Target, the alpha-amylase-like C-terminal domain-containing protein from Vibrio (possibly just one domain of it): MEASEWLPIYQKWIGIRKQYKALQSGSLQWLYCDEQVMVFVRQWKEEAIVVAFNLDEYERNVNLPLWQVGLNAKQLHQLLDKGEVVSGERHFSVNIPAMNCRIWQIE
Starting binder, an 80-residue minibinder: SEARRKLREARRRLRATDDPEEKQRLAKIIVEQYELLLPAGEVGGPAARFRGSLSPAQRRRLRELLVAFRIALDAPPSSQ

Folding the sequences together gives this model.
């Protein structure tokens, strides 16, 4: 595979990482993990970023127990698809599309 | 396979540890094992059995996701 095909993908995610201190130096806690779906949160002070990956060829719905990691969140704001907001209290039910990812800022 | 064994062990240890540095190390091991399993078509449990039907485009997409996964997990160079 030619390096030019991977550079835009790498640059995109490095750019996202540079925008959020939590993705640079934040802690790491797992919210959900099975053989195809991985969801974790990284935290730096008041900044918390949830990252989810779905390696399955089917969409997955996952319940995220944000309260268990000490987060009193009300909304998750999708950083890759502007305008997507997921509301919740103790648990957040999220959809992760097939062979895709989601990255949310906790609000 | 050895990659699947390492994946299961890393996930088990990840649930058992409170050490932030060990959590980071185990997370990188998990990504590394998924990267090894993807070319062989052996991703995960029951669903993995039809990974032999993955198209080249699907394999490319999964590899892209694993690159993103690794970047999201990586610690800053100076501290890790």
């Amino acid at each position: 595979m030619e390096a030019s095909e991977w550079l835009p993908i790498y640059q995109k995610w490095i750019g996202i990482r540079k925008q959020y201190k939590a993705l640079q130096s934040g802690s790491l806690q797992w919210l959900y993990c099975d053989e195809q779906v991985m969801v974790f949160v990284r935290q730096w002070k008041e900044e918390a970023i949830v990252v989810a990956f779905n390696l399955d060829e089917y969409e997955r719905n996952v319940n995220l127990p944000l309260w268990q990691v000490g987060l009193n969140a009300k909304q998750l704001h999708q950083l890759l698809d502007k305008g997507e907001v997921v509301s919740g209290e103790r648990h957040f039910s999220v959809n992760i599309p097939a062979m895709n990812c989601r990255i949310w800022q906790i609000e | 396979s050895e990659a699947r064994r390492k994946l299961r062990e890393a996930r088990r240890r990840l649930r058992a540890t409170d050490d932030p540095e060990e959590k980071q190390r185990l997370a990188k091991i998990i990504v590394e094992q998924y990267e090894l399993l993807l070319p062989a078509g052996e991703v995960g449990g029951p669903a993995a059995r039809f990974r032999g039907s993955l198209s080249p485009a699907q394999r490319r997409r999964l590899r892209e996701l694993l690159v993103a996964f690794r970047i999201a997990l990586d610690a800053p160079p100076s501290s890790q």

The site on the target is broad and mostly greasy. One side is helical, with Trp6, Ile9, Tyr10 and Trp13; the other is made of strands, with Leu28, Trp30, Met38, Phe40 and Phe53. Charged residues such as Glu5, Asp34, Glu35 and Arg17 sit around these. The binder covers it mainly with helix 4, roughly residues 58 to 73, helped by helices 1 and 2. Nobody has made or tested any of these binders: the structures are computed, and so are the binding outcomes. Each design below changes the working design, and its substitutions are kept only if it is predicted to bind better.

The first design is p.Gly44Ala + p.Glu64Asp. Gly44, in a loop, only grazes the target's Gln36, while Glu64, on helix 4, lies against Ile9. Carrying both substitutions, the binder is predicted to form an interaction with the target that matches that of the working design. Ala44 touches nothing steadily and Asp64 stays on Ile9. Asp keeps the negative charge and is only slightly shorter, which probably explains the small effect.

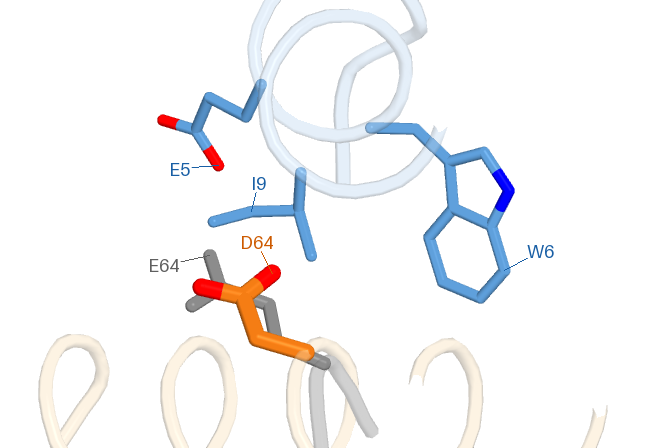
Close-up of p.Glu64Asp, with the old side chain in gray, the new one in orange and target residues Glu5, Trp6 and Ile9 in blue. Only one of the repeated predictions is pictured each time, with dashes for its possible hydrogen bonds; the text goes by what most predictions agree on, which may be fewer bonds.

Next is p.Arg60Met, at the start of helix 4. Arg60 rests on the target's Met1 and Glu5 and forms a salt bridge with Glu5. Against the working design, p.Arg60Met likely ties on binding. Met60 gives up the salt bridge but still touches Met1, so hydrophobic contact may make up for the lost charge pair.

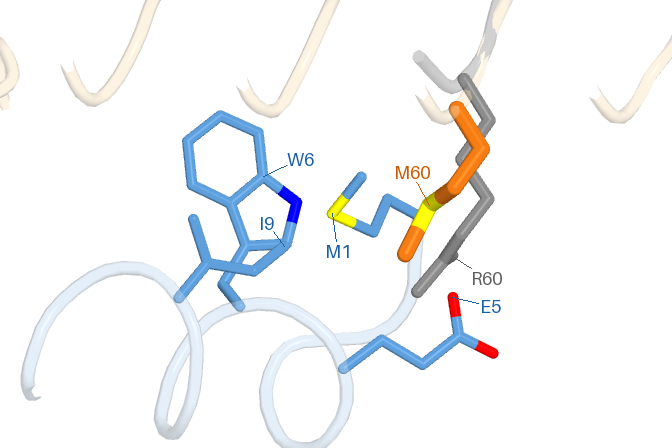
Close-up of p.Arg60Met, with target residues Met1, Glu5, Trp6 and Ile9.

Then p.Tyr34Arg, on helix 2. The Tyr34 side chain hydrogen-bonds to the backbone of the target's Asp34 and Glu35, and packs against Glu35, Met38 and Leu55. The substitution probably impairs binding, and by a large margin. The model no longer places the binder with any confidence, so there are no new contacts to read. Arg might seem a good partner for two acidic residues, but it has no aromatic ring to set against Met38 and Leu55, and that is the likelier problem.

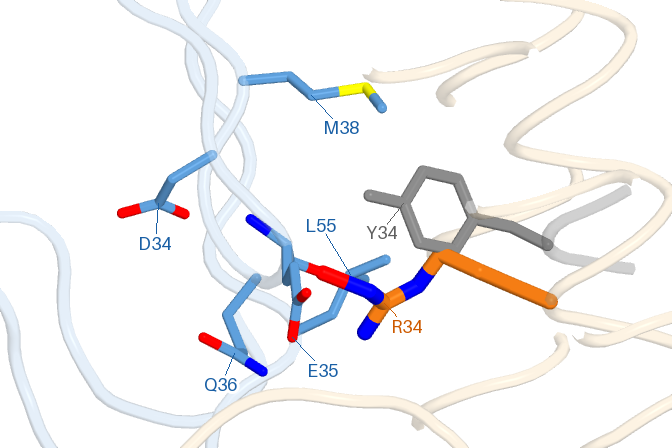
Close-up of p.Tyr34Arg, with target residues Asp34, Glu35, Gln36, Met38 and Leu55.

The next design pairs p.Arg60His + p.Ala72Lys. Arg60 has the Glu5 salt bridge described above; Ala72 sits on Phe40 and Val51, and its backbone hydrogen-bonds to the target's Arg42. The double variant's predicted affinity for the target decreased. His60 has only a glancing contact with Ile9. Lys72 keeps the backbone bond and reaches more residues, including Trp13, Leu23 and Phe53, yet the whole binder shifts and Tyr34 loses its bond to Glu35. A charged Lys among hydrophobic residues is a plausible cost, but the two substitutions were never separated.

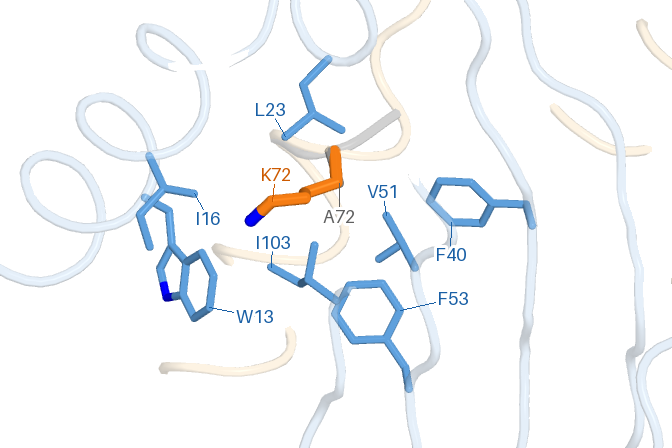
Close-up of p.Ala72Lys, with target residues Trp13, Ile16, Leu23, Phe40, Val51, Phe53 and Ile103.

Now p.Ala68Asp, mid-helix 4, where Ala68 nestles against the target's Trp13 and Phe53. Predicted binding outlook for p.Ala68Asp: likely negative, a plain loss. Asp68 keeps both contacts and even gains a hydrogen bond to Trp13, while Phe69 comes off Trp30 and Ile71 off Ile14. One new bond probably doesn't repay burying a negative charge between aromatic rings.

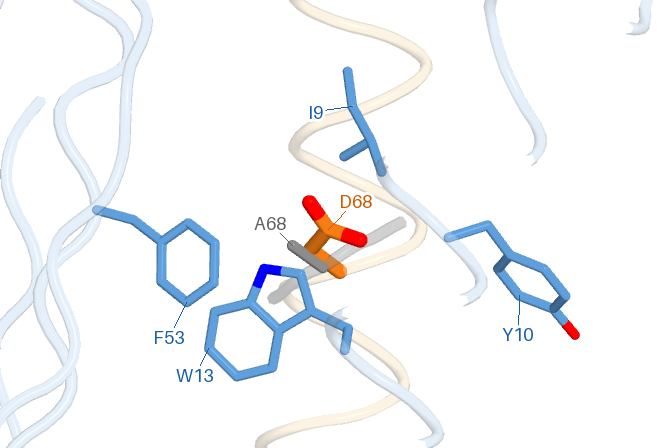
Close-up of p.Ala68Asp, with target residues Ile9, Tyr10, Trp13 and Phe53.

Back to position 60 with p.Phe50Arg + p.Arg60Ile. Phe50, on helix 3, has no steady contact with the target; Arg60 still holds Glu5. With both in place, the binder appears, by prediction, to match the working design. Arg50 touches nothing either, and Ile60 packs on Met1, as Met60 did. Again a hydrophobic side chain seems able to stand in for the salt bridge.

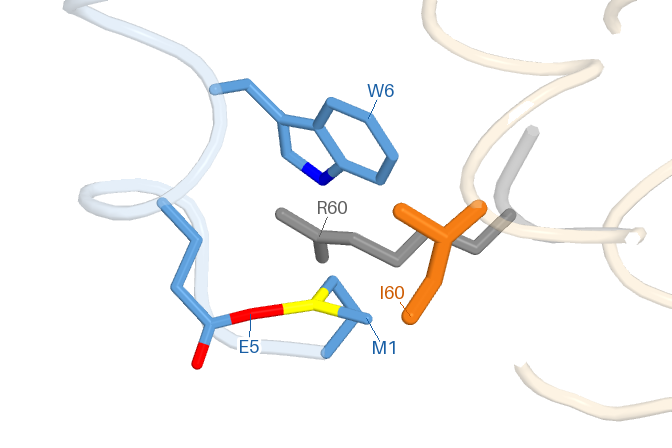
Close-up of p.Arg60Ile, with target residues Met1, Glu5 and Trp6.

The next substitution is p.Arg51Lys, also on helix 3, where Arg51 only brushes the target's Glu57. Carrying it, the binder is predicted to interact with the target about as strongly as the working design does. Lys51 makes no steady contact. The charge is unchanged and there was little contact to lose, so a tie is unsurprising.

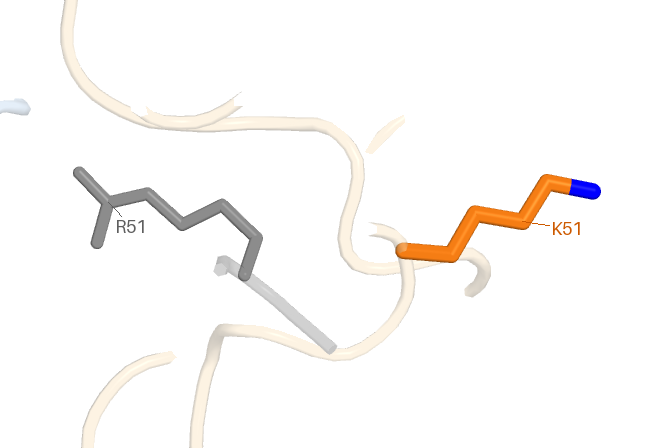
Close-up of p.Arg51Lys, with the old binder laid onto the new pose and no target residue close enough to be drawn.

On helix 4, p.Val67Ile enlarges a residue that packs on the target's Tyr10. Against the working design, p.Val67Ile likely ties on binding. Ile67 reaches Trp6 and Ile9 as well as Tyr10, so more contact doesn't automatically mean a better prediction. The two side chains are alike in character, and the extra carbon seems to be worth little here.

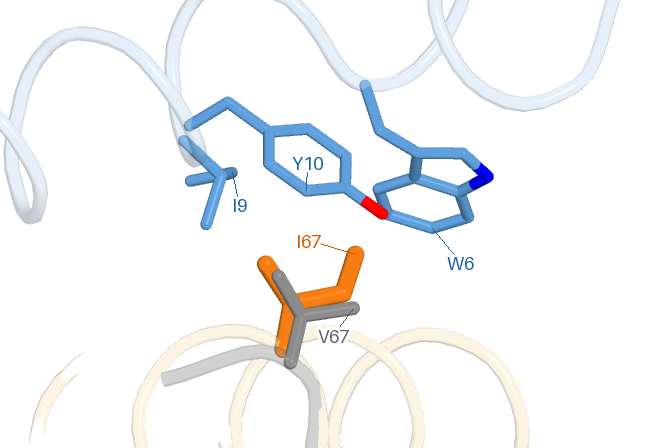
Close-up of p.Val67Ile, with target residues Trp6, Ile9 and Tyr10.

Further along the helix is p.Leu73Met. Leu73 packs on the target's Leu28 and Phe40. The substitution probably makes no difference to binding. Met73 keeps both contacts and adds Trp30, while neighboring Ala72 loses Phe40. Both residues are hydrophobic and similar in size, which fits the tie.

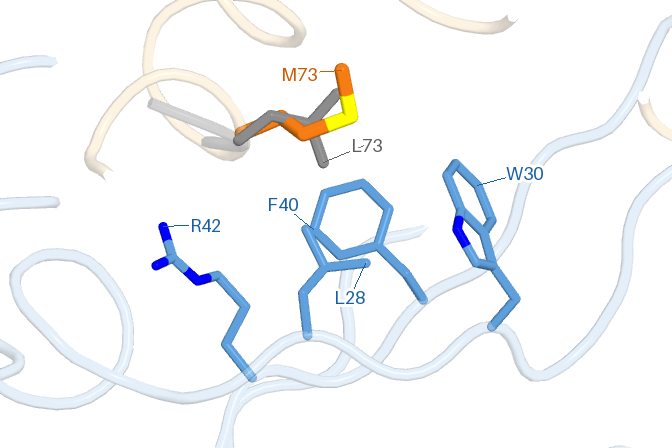
Close-up of p.Leu73Met, with target residues Leu28, Trp30, Phe40 and Arg42.

Near the C-terminus, p.Pro76Tyr replaces a loop residue that has no steady contact with the target. The variant's predicted affinity was maintained. Tyr76 merely skims Gln24; a large aromatic ring probably adds little when it finds nothing to pack against.

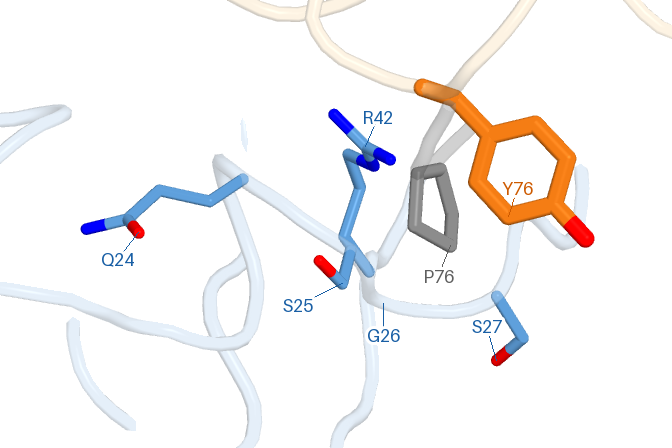
Close-up of p.Pro76Tyr, with the old binder laid onto the new pose and target residues Gln24, Ser25, Gly26, Ser27 and Arg42.

Position 64 returns with a charge reversal, p.Glu64Arg; Glu64 still lies on Ile9. Predicted binding outlook for p.Glu64Arg: likely neutral. Arg64 stays on Ile9, though Phe69 loses Trp30 and Ala72 loses Phe40. Since Asp was also tolerated here, the contact with Ile9 probably doesn't depend on the sign of the charge.

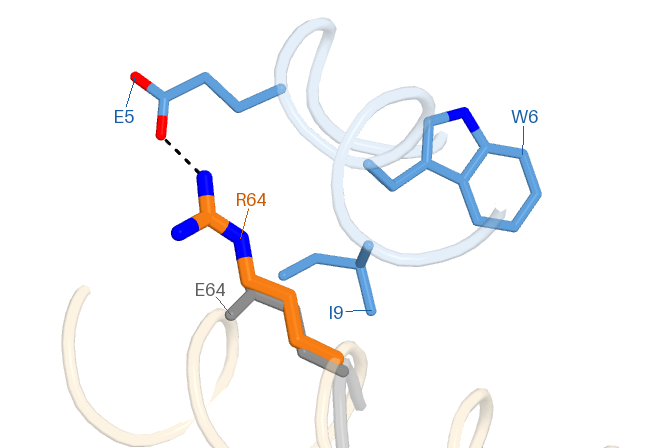
Close-up of p.Glu64Arg, with target residues Glu5, Trp6 and Ile9.

Next comes p.Phe69Met. Phe69 sits at the center of the strand side, against the target's Trp30, Met38, Phe40 and Phe53. With Met69 in place, the binder appears to outbind the working design, by prediction, and p.Phe69Met is carried forward. Met69 touches Met38, Phe53 and Leu55, and the binder shifts: Lys23 and the backbone of Pro20 now engage Trp30, and Leu38 meets Trp6, while Tyr34 loses its bond to Glu35. A slimmer, more flexible hydrophobic side chain may let the binder settle better on this crowded surface.

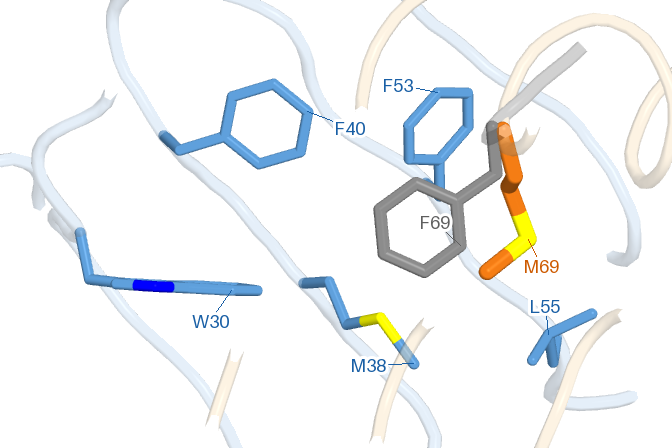
Close-up of p.Phe69Met, with target residues Trp30, Met38, Phe40, Phe53 and Leu55.

On that new background, p.Leu54Pro changes a loop residue with no steady contact to the target. Carrying it, the binder is predicted to form a weaker interaction with the target than the working design does. Pro54 makes no contact either, and the changes elsewhere are mixed: Ala27 gains Trp30 and Ile30 gains Met38, while Glu64 loses Trp13. The contacts don't explain the loss; proline's rigid backbone may disturb the loop.

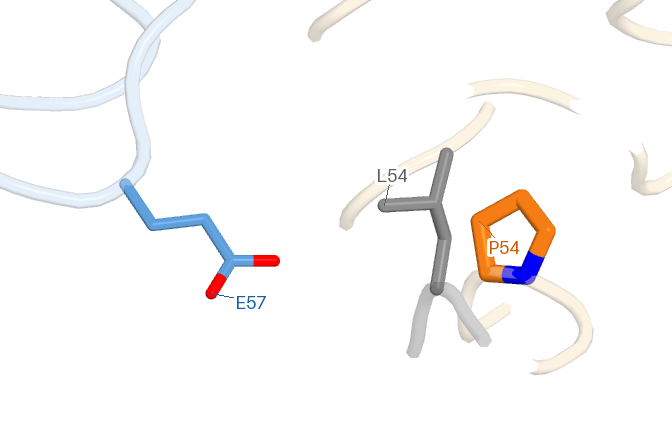
Close-up of p.Leu54Pro, with target residue Glu57.

At the end of helix 2, p.Pro39Arg replaces a residue that just grazes the target's Glu2. Against the working design, p.Pro39Arg likely wins on binding, so it joins p.Phe69Met. Arg39 packs on Trp6, the binder's Glu35 does too, and Arg70 gains a hydrogen bond to Tyr10. A long, positively charged side chain can lie well against an aromatic ring, which probably helps.

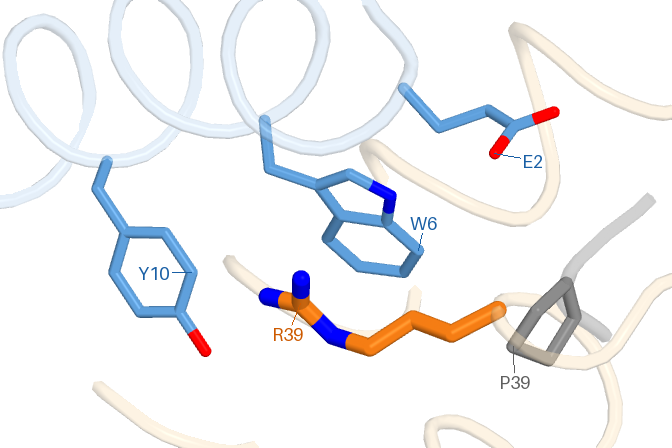
Close-up of p.Pro39Arg, with target residues Glu2, Trp6 and Tyr10.

Next, p.Leu65Ile on helix 4. Leu65 packs on the target's Phe53, Leu55, Met99, Asn100 and Cys101. The substitution probably makes no difference to binding. Ile65 keeps all of these except Cys101, as might be expected from a side chain of the same size and greasiness.

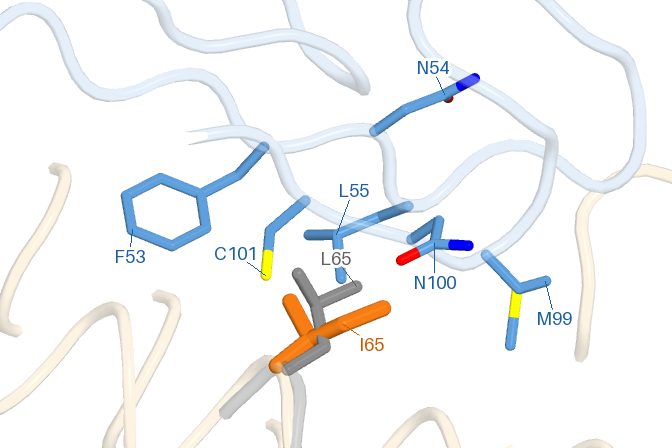
Close-up of p.Leu65Ile, with target residues Phe53, Asn54, Leu55, Met99, Asn100 and Cys101.

The same Leu65 is then trimmed in p.Gly41Lys + p.Leu65Val; Gly41 is a loop residue without steady contact. The double variant's predicted affinity for the target increased, and both substitutions enter the working design. Lys41 touches nothing steadily. Val65 keeps only Phe53 and Asn100, while Leu54 and Leu62 move onto Met99. The smaller Val may make room for them, but neither substitution was tried alone, so the credit stays shared.

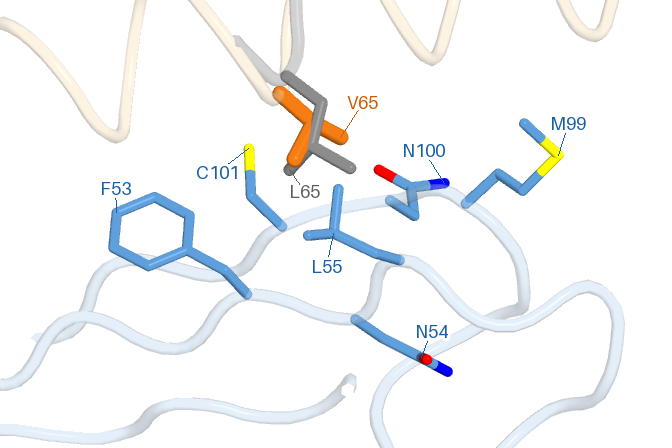
Close-up of p.Leu65Val, with target residues Phe53, Asn54, Leu55, Met99, Asn100 and Cys101.

Next door to Lys41, p.Ala40Ser alters another loop residue without steady contact. Predicted binding outlook for p.Ala40Ser: likely neutral. Ser40 doesn't reach the target either, so a small polar group here probably has nothing to act on.

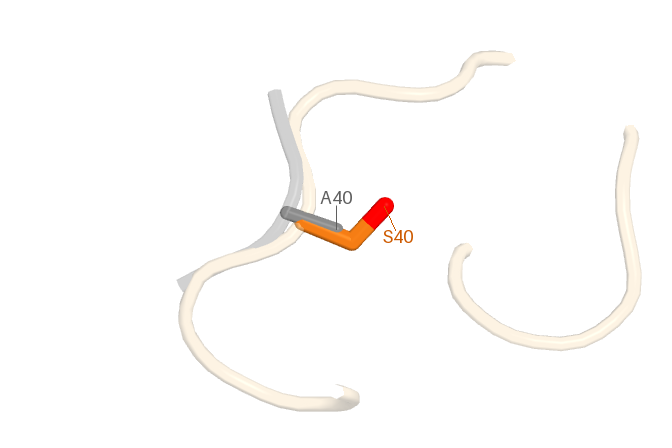
Close-up of p.Ala40Ser, with no target residue close enough to be drawn.

Last is p.Lys23Ala, on helix 2, where Lys23 packs on the target's Trp30 and Cys33. With Ala23 in place, the binder appears to underperform the working design by a wide margin, by prediction. Ala23 still touches Trp30 but loses Cys33; elsewhere, the Pro20 backbone bond to Trp30 and the Glu35 bond to Tyr10 disappear. Ala is probably too short to cover Trp30 as Lys does.

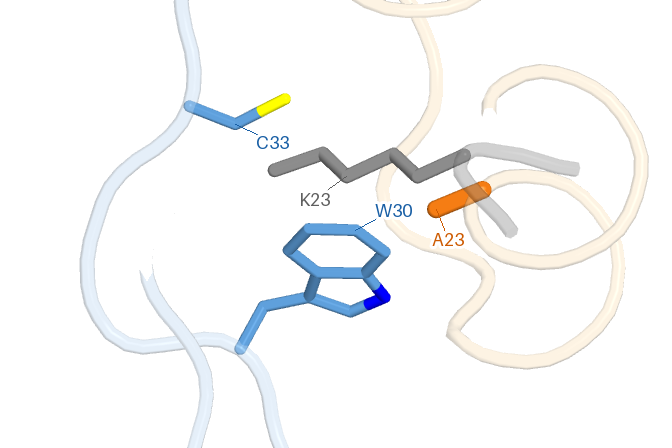
Close-up of p.Lys23Ala, with target residues Trp30 and Cys33.

The overall best is therefore the start plus p.Pro39Arg, p.Gly41Lys, p.Leu65Val and p.Phe69Met, predicted to bind far better than the starting design: SEARRKLREARRRLRATDDPEEKQRLAKIIVEQYELLLRAKEVGGPAARFRGSLSPAQRRRLREVLVAMRIALDAPPSSQ

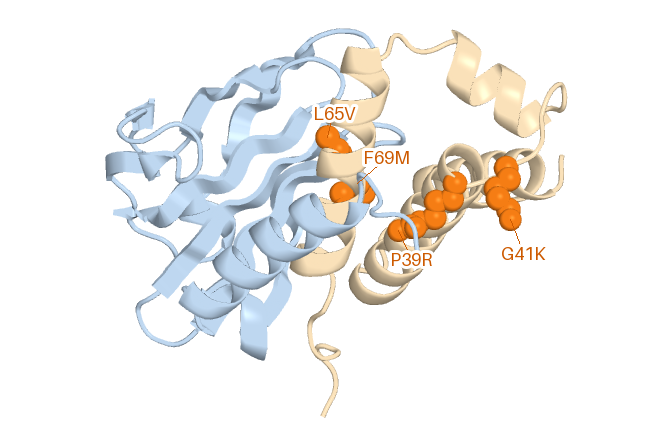
The whole final complex, with the target in pale blue, the binder in pale orange and the side chains that differ from the start as orange spheres.

So what does this target want? The predictions favor a hydrophobic helix 4 laid across the groove. Position 69 does better with Met than Phe, against Met38, Phe53 and Leu55. Position 65 accepts Leu or Ile, and Val came with a gain shared with Lys41. Val or Ile suits 67, and Leu or Met suits 73. Position 68 should stay small and uncharged between Trp13 and Phe53; Ala also works at 72, where Lys appeared only in a losing pair.

Helix 2 supplies the other anchors: Tyr34 near Met38 and Leu55, Lys23 over Trp30 and Cys33, and Arg39 on Trp6. Keep Tyr34 and Lys23, since replacing either brought the heaviest predicted losses.

There is freedom at 60, where Met was tolerated alone and Ile alongside p.Phe50Arg, and at 64, where Arg was tolerated alone and Asp alongside p.Gly44Ala. Positions 40, 51 and 76 offer little leverage. Avoid a negative charge at 68 and proline at 54, even though residue 54 did not touch the target when proline was tried.